The target was an HTH merR-type domain-containing protein.

Target sequence: MRIGELARRAGTTTRALRFYESQGLLEARRSANGYREYGEEDFRLVNEIQTLQAVGFSLEDTRPFVDCLRSGHETGDSCADSIEVYQRKLDEVDACLDQLNAVRASLVAKLARALAPQPGPCVVTDPDITEANDIVVTDPAIAEAKAEAEAEAKAKAEAEAEANDIEES

Starting minibinder sequence: GLDEAIEEVIEAAKRFPGAGLTPERLLRRLVAELDAVLAAGPTDADVRAVRRGIRRLEPYKDPNAIQQLEMFLFDVEESQ

This is the structural model for those sequences.
Amino acid sequence: MRIGELARRAGTTTRALRFYESQGLLEARRSANGYREYGEEDFRLVNEIQTLQAVGFSLEDTRPFVDCLRSGHETGDSCADSIEVYQRKLDEVDACLDQLNAVRASLVAKLARALAPQPGPCVVTDPDITEANDIVVTDPAIAEAKAEAEAEAKAKAEAEAEANDIEES
Amino acid sequence: GLDEAIEEVIEAAKRFPGAGLTPERLLRRLVAELDAVLAAGPTDADVRAVRRGIRRLEPYKDPNAIQQLEMFLFDVEESQ
């Protein structure tokens, strides 16, 4: 097939395919008429590249998978070099997840503190006024953090009361 | 414009380096701006802005955005 048909079948552009060729990931053969020609193997290589890029692999990361398919393996991840690329990507994703989890935990704690009851000198309730601790919380992590903040405040109040009892004795 | 689209992608990449997760909306805007520049005839300033964008993105390992900028430079070279 010519480059235009390959691009159409693969859901990409002729520009992308020429770029892959410039990087050595795709190789056109010349027909007797001098046209660039591609076969079904080339379509498999382009699909492999696109599938990997969709999950965040760089174009250079795709090279071990392309080389693996070119060596006659049925899947691009049948070779050791491909497995090493997967492991490196997982390590990078895990590091990002750790960062996002830390941000989420910080926000959960901040929201739980804002929603926790505050002891006030004056308890004036107006049914038309919505306070922070009147907000319904459905996220289990936020509800758990709120409960922990409330338990900590209760424990602190009990410790202070117990200390006062000791002094009176 | 192209400079704004590049800047938005860089700011997104700074937030979560190494994830390779450029927001699809920002990537589509970058591609659209690159295509518009190619259609209008890229200037030396456009090429320099793209080369700067690649250098600024490298520490954050944003492969999809870097590839689009590299493909733009490849198209410019092919048209010469």
């Amino acid at each position: 097939m010519r480059i235009g048909e390959l691009a159409r079948r693969a859901g990409t552009t002729t520009r992308a395919l020429r770029f892959y060729e410039s990087q050595g990931l795709l190789e056109a053969r010349r027909s007797a008429n001098g046209y660039r020609e591609y076969g079904e193997e080339d379509f498999r290589l382009v699909n492999e590249i696109q599938t990997l890029q969709a999950v965040g692999f760089s174009l250079e990361d795709t090279r071990p998978f392309v080389d693996c398919l070119r060596s006659g393996h049925e899947t691009g991840d049948s070779c050791a070099d491909s497995i090493e690329v997967y492991q490196r990507k997982l390590d990078e994703v895990d590091a990002c997840l750790d960062q996002l989890n830390a941000v989420r935990a910080s926000l959960v704690a901040k929201l739980a503190r804002a929603l926790a009851p505050q002891p006030g000198p004056c308890v004036v309730t107006d049914p038309d006024i919505t306070e922070a601790n009147d907000i319904v919380v459905t996220d289990p992590a936020i509800a758990e953090a709120k409960a922990e903040a409330e338990a900590e405040a209760k424990a602190k109040a009990e410790a202070e009361a117990e200390a006062n009892d000791i002094e009176e004795s | 414009g192209l400079d704004e689209a590049i800047e938005e992608v860089i700011e997104a990449a700074k937030r979560f380096p190494g994830a390779g997760l450029t927001p699809e909306r920002l990537l589509r805007r970058l591609v659209a701006e690159l295509d518009a520049v190619l259609a209008a005839g890229p200037t030396d300033a456009d090429v320099r802005a793209v080369r700067r964008g690649i250098r600024r993105l490298e520490p954050y390992k944003d492969p999809n955005a870097i590839q689009q900028l590299e493909m733009f430079l490849f198209d410019v070279e092919e048209s010469q």

Every structure and outcome here came from computational prediction, and no binding was measured at the bench.

The first candidate carried F74V, in the binder's fourth helix, and it scored far below the starting design. The ring of F74 had rested against the target's R18, F19 and S22. With valine there, the binder could no longer be placed on the target with confidence. Valine is short and branches close to the backbone, so it probably could not cover the surface that the ring had covered.

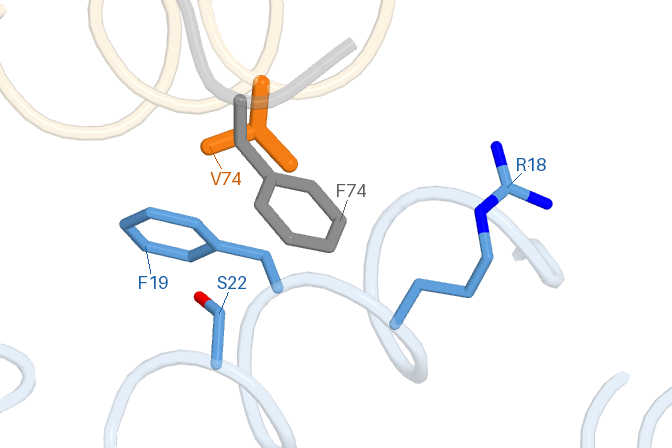
F74V near the target's R18, F19 and S22, with the old side chain in gray, the new one in orange and target residues in blue. These views use one predicted model apiece and draw its polar contacts as dashes; the description keeps to bonds found in a majority of the models.

The next candidate paired N64D with F74I, both in the fourth helix, and was predicted to destabilize the complex greatly relative to the start. N64 had only grazed the target's Q53 and F57, whereas F74 had been well engaged. No reliable binding arrangement emerged. The valine result made the missing ring the likelier cause, though the two changes were not separated.

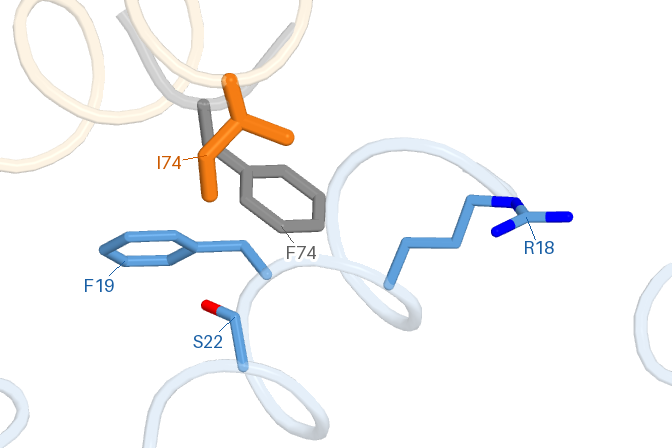
F74I beside the target's R18, F19 and S22.

One position along from F74, D75E scored above the starting design. The aspartate had leaned on the target's R15 and formed salt bridges with both R15 and R18. The glutamate kept only the bridge to R18, and elsewhere the binder's A19 lost touch with the target's C96. These contacts did not explain the gain, although glutamate's longer reach and greater tendency to form helices may have helped. This candidate became the running best.

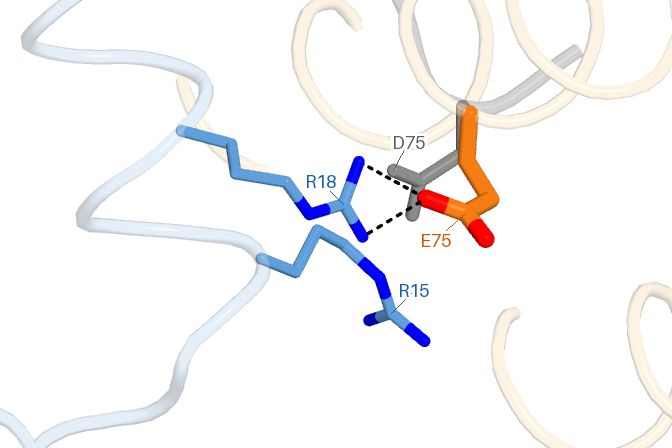
D75E with the target's R15 and R18.

On that background, N64Q was predicted to stabilize the complex further. Both the old and new amides made a hydrogen bond to the backbone of the target's Q53. Meanwhile, the binder's L21 gained a contact with the target's G56, and the binder's Q67 lost one with the target's F19. Perhaps the extra methylene let the same hydrogen bond form with less strain. N64Q was carried forward.

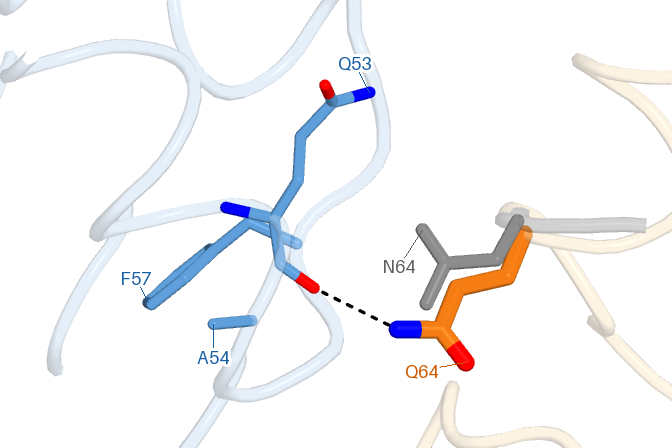
N64Q alongside the target's Q53, A54 and F57.

G20N, in a binder loop, scored below the running best. The glycine had made only faint contact with the target's G56 and K89. Asparagine settled against G56, but its binder neighbor L21 came away from the target's V55 and G56. The new contact seemed to have come at the expense of existing ones.

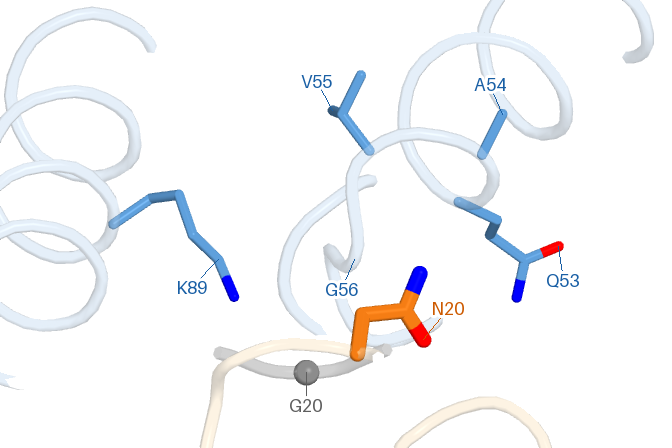
G20N among the target's Q53, A54, V55, G56 and K89.

Back in the fourth helix, F74Y was predicted to destabilize the complex. Tyrosine lay against the target's R18, F19 and S22 just as phenylalanine had, while the binder's L21 lost its contact with the target's G56. The local contacts offered no clear explanation, but the added hydroxyl may have been awkward to accommodate. Together with the earlier changes here, this suggested a preference for phenylalanine itself.

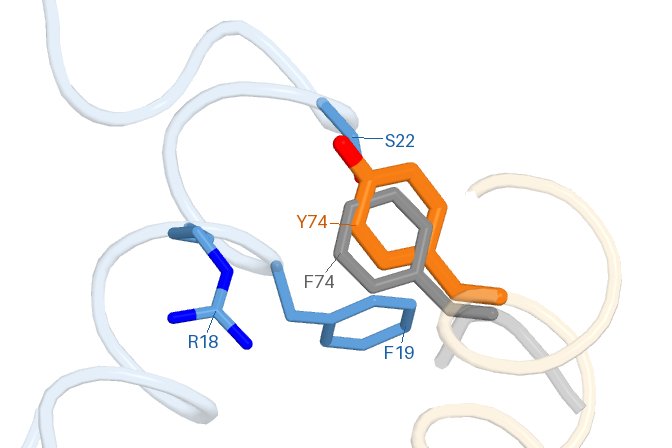
F74Y against the target's R18, F19 and S22.

With G20S in the loop, the candidate scored about level with the running best. Serine touched the target's G56 and hydrogen-bonded to K89, both of which glycine had hardly reached, but the binder's L21 again let go of G56. The gains and the loss may have cancelled. Unlike asparagine, serine spared the contact between L21 and the target's V55, which could explain the milder result. Glycine stayed.

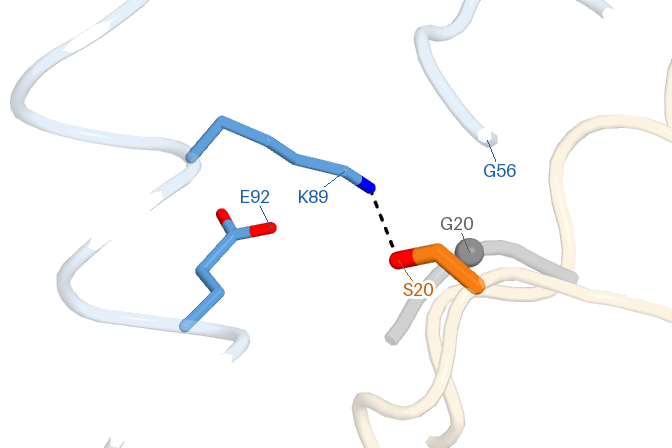
G20S near the target's G56, K89 and E92.

Then came D35N in the second helix together with E78V in the fourth, a pair that scored below the running best. The salt bridge from D35 to the target's R15 became a hydrogen bond from a neutral amide. E78 had brushed the target's R18, and valine made no lasting contact. Removing two negative charges near two arginines plausibly weakened the predicted attraction, but neither change could be blamed alone.

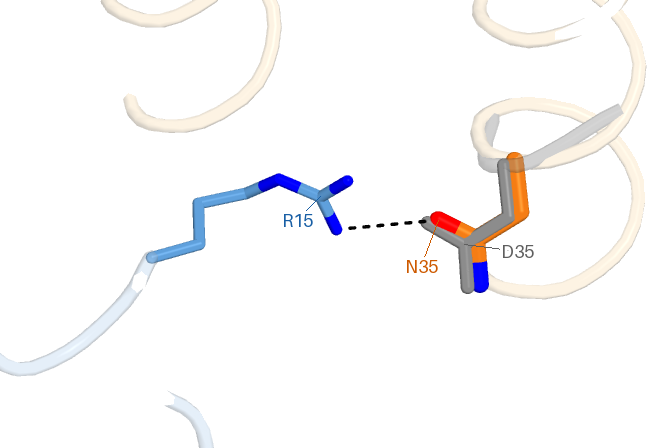
D35N next to the target's R15.

The loop change P17K was predicted to destabilize the complex severely. Proline had sat against the target's C96 and Q99, and lysine retained only Q99. The losses spread along the loop, as the binder's F16 left the target's L100 and the binder's L21 left the target's V55 and G56. Proline restricts the backbone, so it may have been holding these neighbors in position.

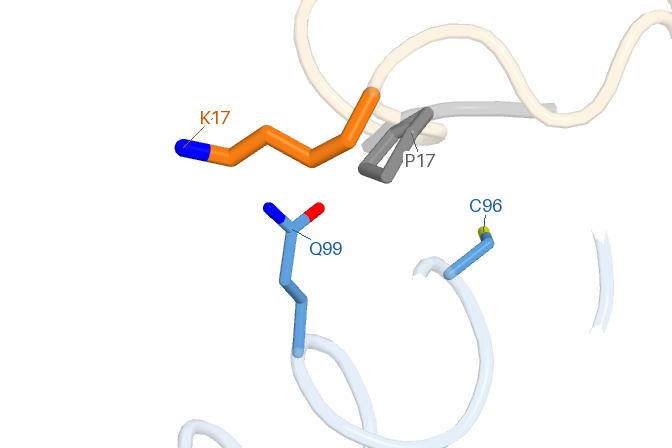
P17K with the target's C96 and Q99.

A candidate combining L21R in the loop with P63A in the fourth helix scored above the running best. Arginine kept leucine's contact with the target's V55 but not with G56, and alanine kept proline's contact with the target's S58 but not with F57. The contacts therefore did not account for the improvement. Arginine might have suited a partly exposed site, or alanine might have suited the helix, but neither was tested alone. Both changes entered the running best.

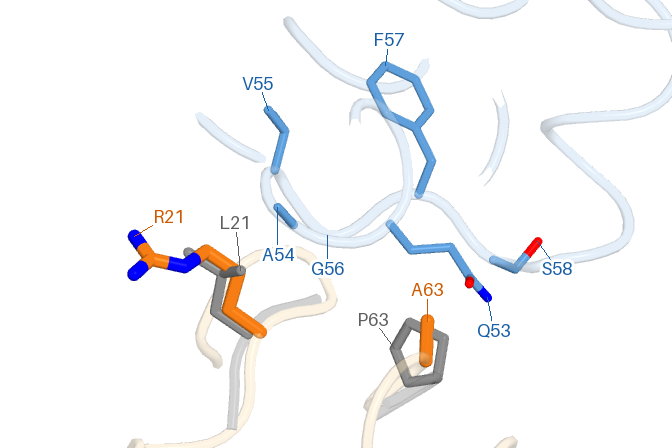
L21R and P63A along the target's stretch from Q53 to S58.

A19R, also in the loop, scored below that new running best. The alanine had nestled against the target's E92 and V93, with a backbone hydrogen bond to K89. Arginine merely skimmed K89 and C96. The salt bridge from the binder's K61 to the target's E92 also disappeared, as did the hydrogen bond from the binder's Q64 to the backbone of the target's Q53. The long side chain probably did not fit where the methyl group had.

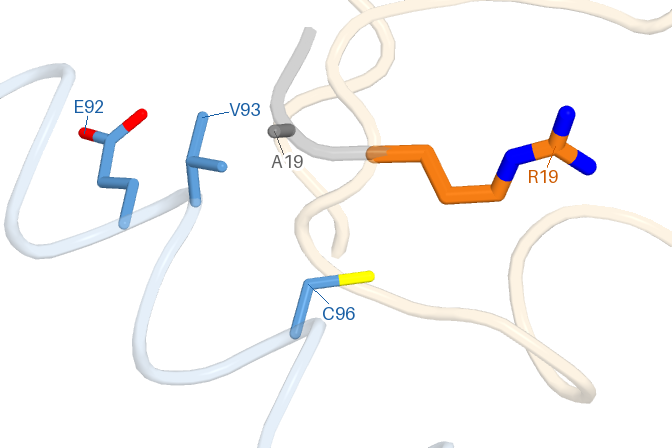
A19R beside the target's E92, V93 and C96.

Together, P17L in the loop and L38F in the second helix scored far below the running best. P17 had by then only lightly touched the target's C96 and Q99, and leucine reached L100 instead. L38 had grazed the target's R15, while phenylalanine found no steady partner. The binder's E75 gained a contact with R15, but its A19 lost the target's K89 and V93, and its R21 lost the target's V55. The disturbed loop echoed P17K and pointed to the missing proline, although L38F may have contributed.

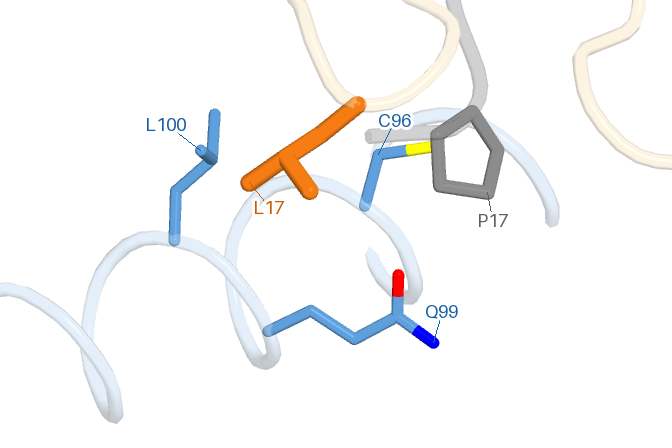
P17L near the target's C96, Q99 and L100.

For A19L, the prediction was a destabilized complex. Leucine found the target's C96 but gave up alanine's contacts with E92 and V93, along with the backbone hydrogen bond to K89. A charged replacement and a hydrophobic one had now both lost the same interactions, so size was the likely problem.

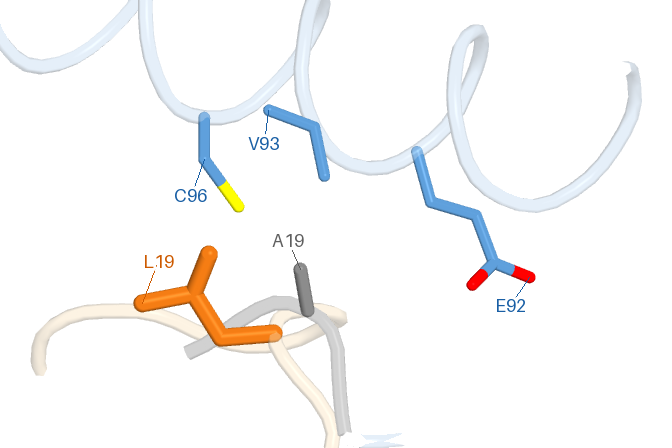
A19L alongside the target's E92, V93 and C96.

F16L in the loop, joined by Q67H in the fourth helix, was predicted to stabilize the complex. Phenylalanine had contacted the target's L100, and leucine touched both Q99 and L100. Histidine preserved glutamine's hydrogen bond to the target's Q53 while also pressing against F19 and Q53. Nearby, the binder's Q64 gained a hydrogen bond to the backbone of the target's A54, and the binder's M71 lost contact with the target's R15. A ring that can both pack and hydrogen-bond may have suited this mixed surface, but the credit could not be divided. Both changes were kept.

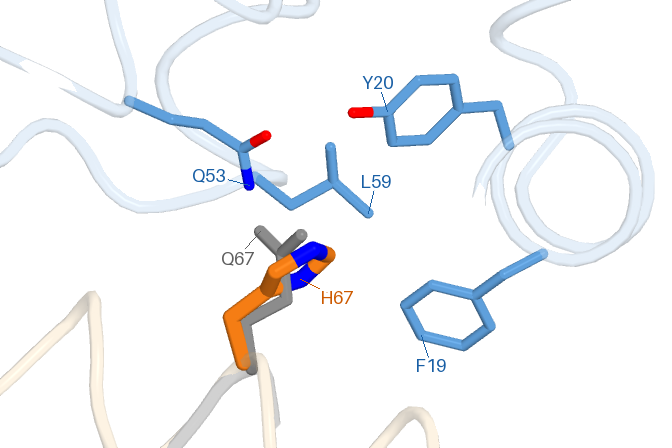
Q67H among the target's F19, Y20, Q53 and L59.

E70F, in the fourth helix, scored far below the running best. The glutamate had scarcely touched the target's F19, yet with phenylalanine there was no dependable placement of the binder. So slight a contact did not explain so large a loss. The bulky ring may have crowded the helix face, or the negative charge may have mattered.

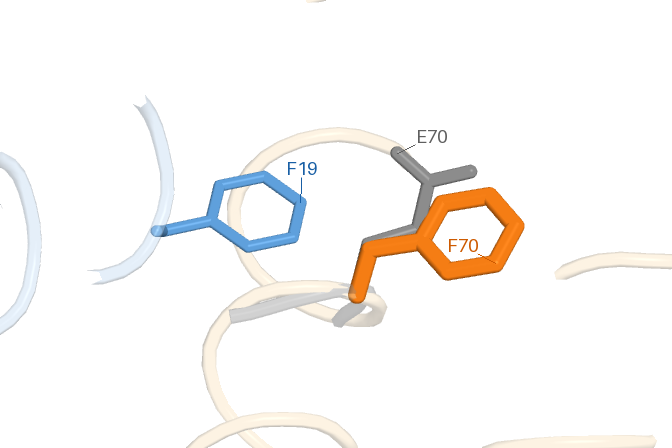
E70F laid onto the earlier design's pose, beside the target's F19.

The best design overall thus carried F16L, L21R, P63A, N64Q, Q67H and D75E. It scored far above the starting design, and its interface was predicted with confidence.

Final sequence: GLDEAIEEVIEAAKRLPGAGRTPERLLRRLVAELDAVLAAGPTDADVRAVRRGIRRLEPYKDAQAIHQLEMFLFEVEESQ

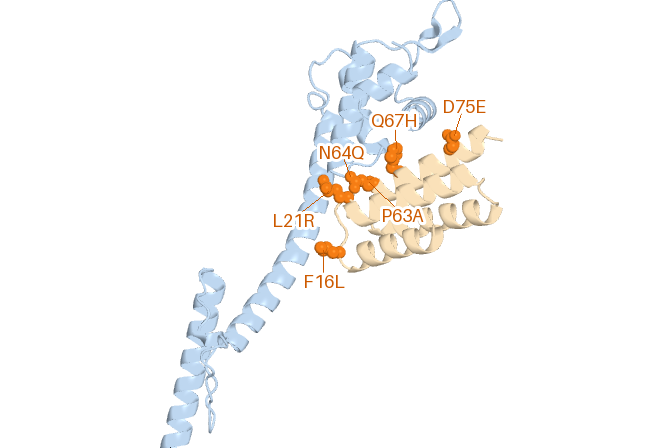
The whole final complex, with the target in pale blue, the binder in pale orange and the side chains that differ from the start as orange spheres.

So what did this target want from a binder? The predictions favored a helix face built around the target's F19, with phenylalanine at binder position 74, methionine at 71 and, as part of a paired change, histidine at 67. They favored acidic side chains beside it, with the binder's D35, E75 and E78 bridging to the target's R15 and R18, and E75 reaching both in the final model. Glutamine at binder position 64 supplied hydrogen bonds to the target's backbone at Q53 and A54, while the binder's A63 met the target's S58 and its K61 paired with the target's E92.

In the binder's loop, the predictions favored proline at 17 and small residues at 19 and 20, with A19 tucked close to the target's K89, E92 and V93. On either side, the binder's L16 lay against the target's Q99 and L100, and its R21 against the target's A54 and V55. The changes they argued against were replacing F74, even with tyrosine, removing the loop's proline, enlarging A19, putting asparagine at 20, neutralizing D35 and E78 together, and placing phenylalanine at 70.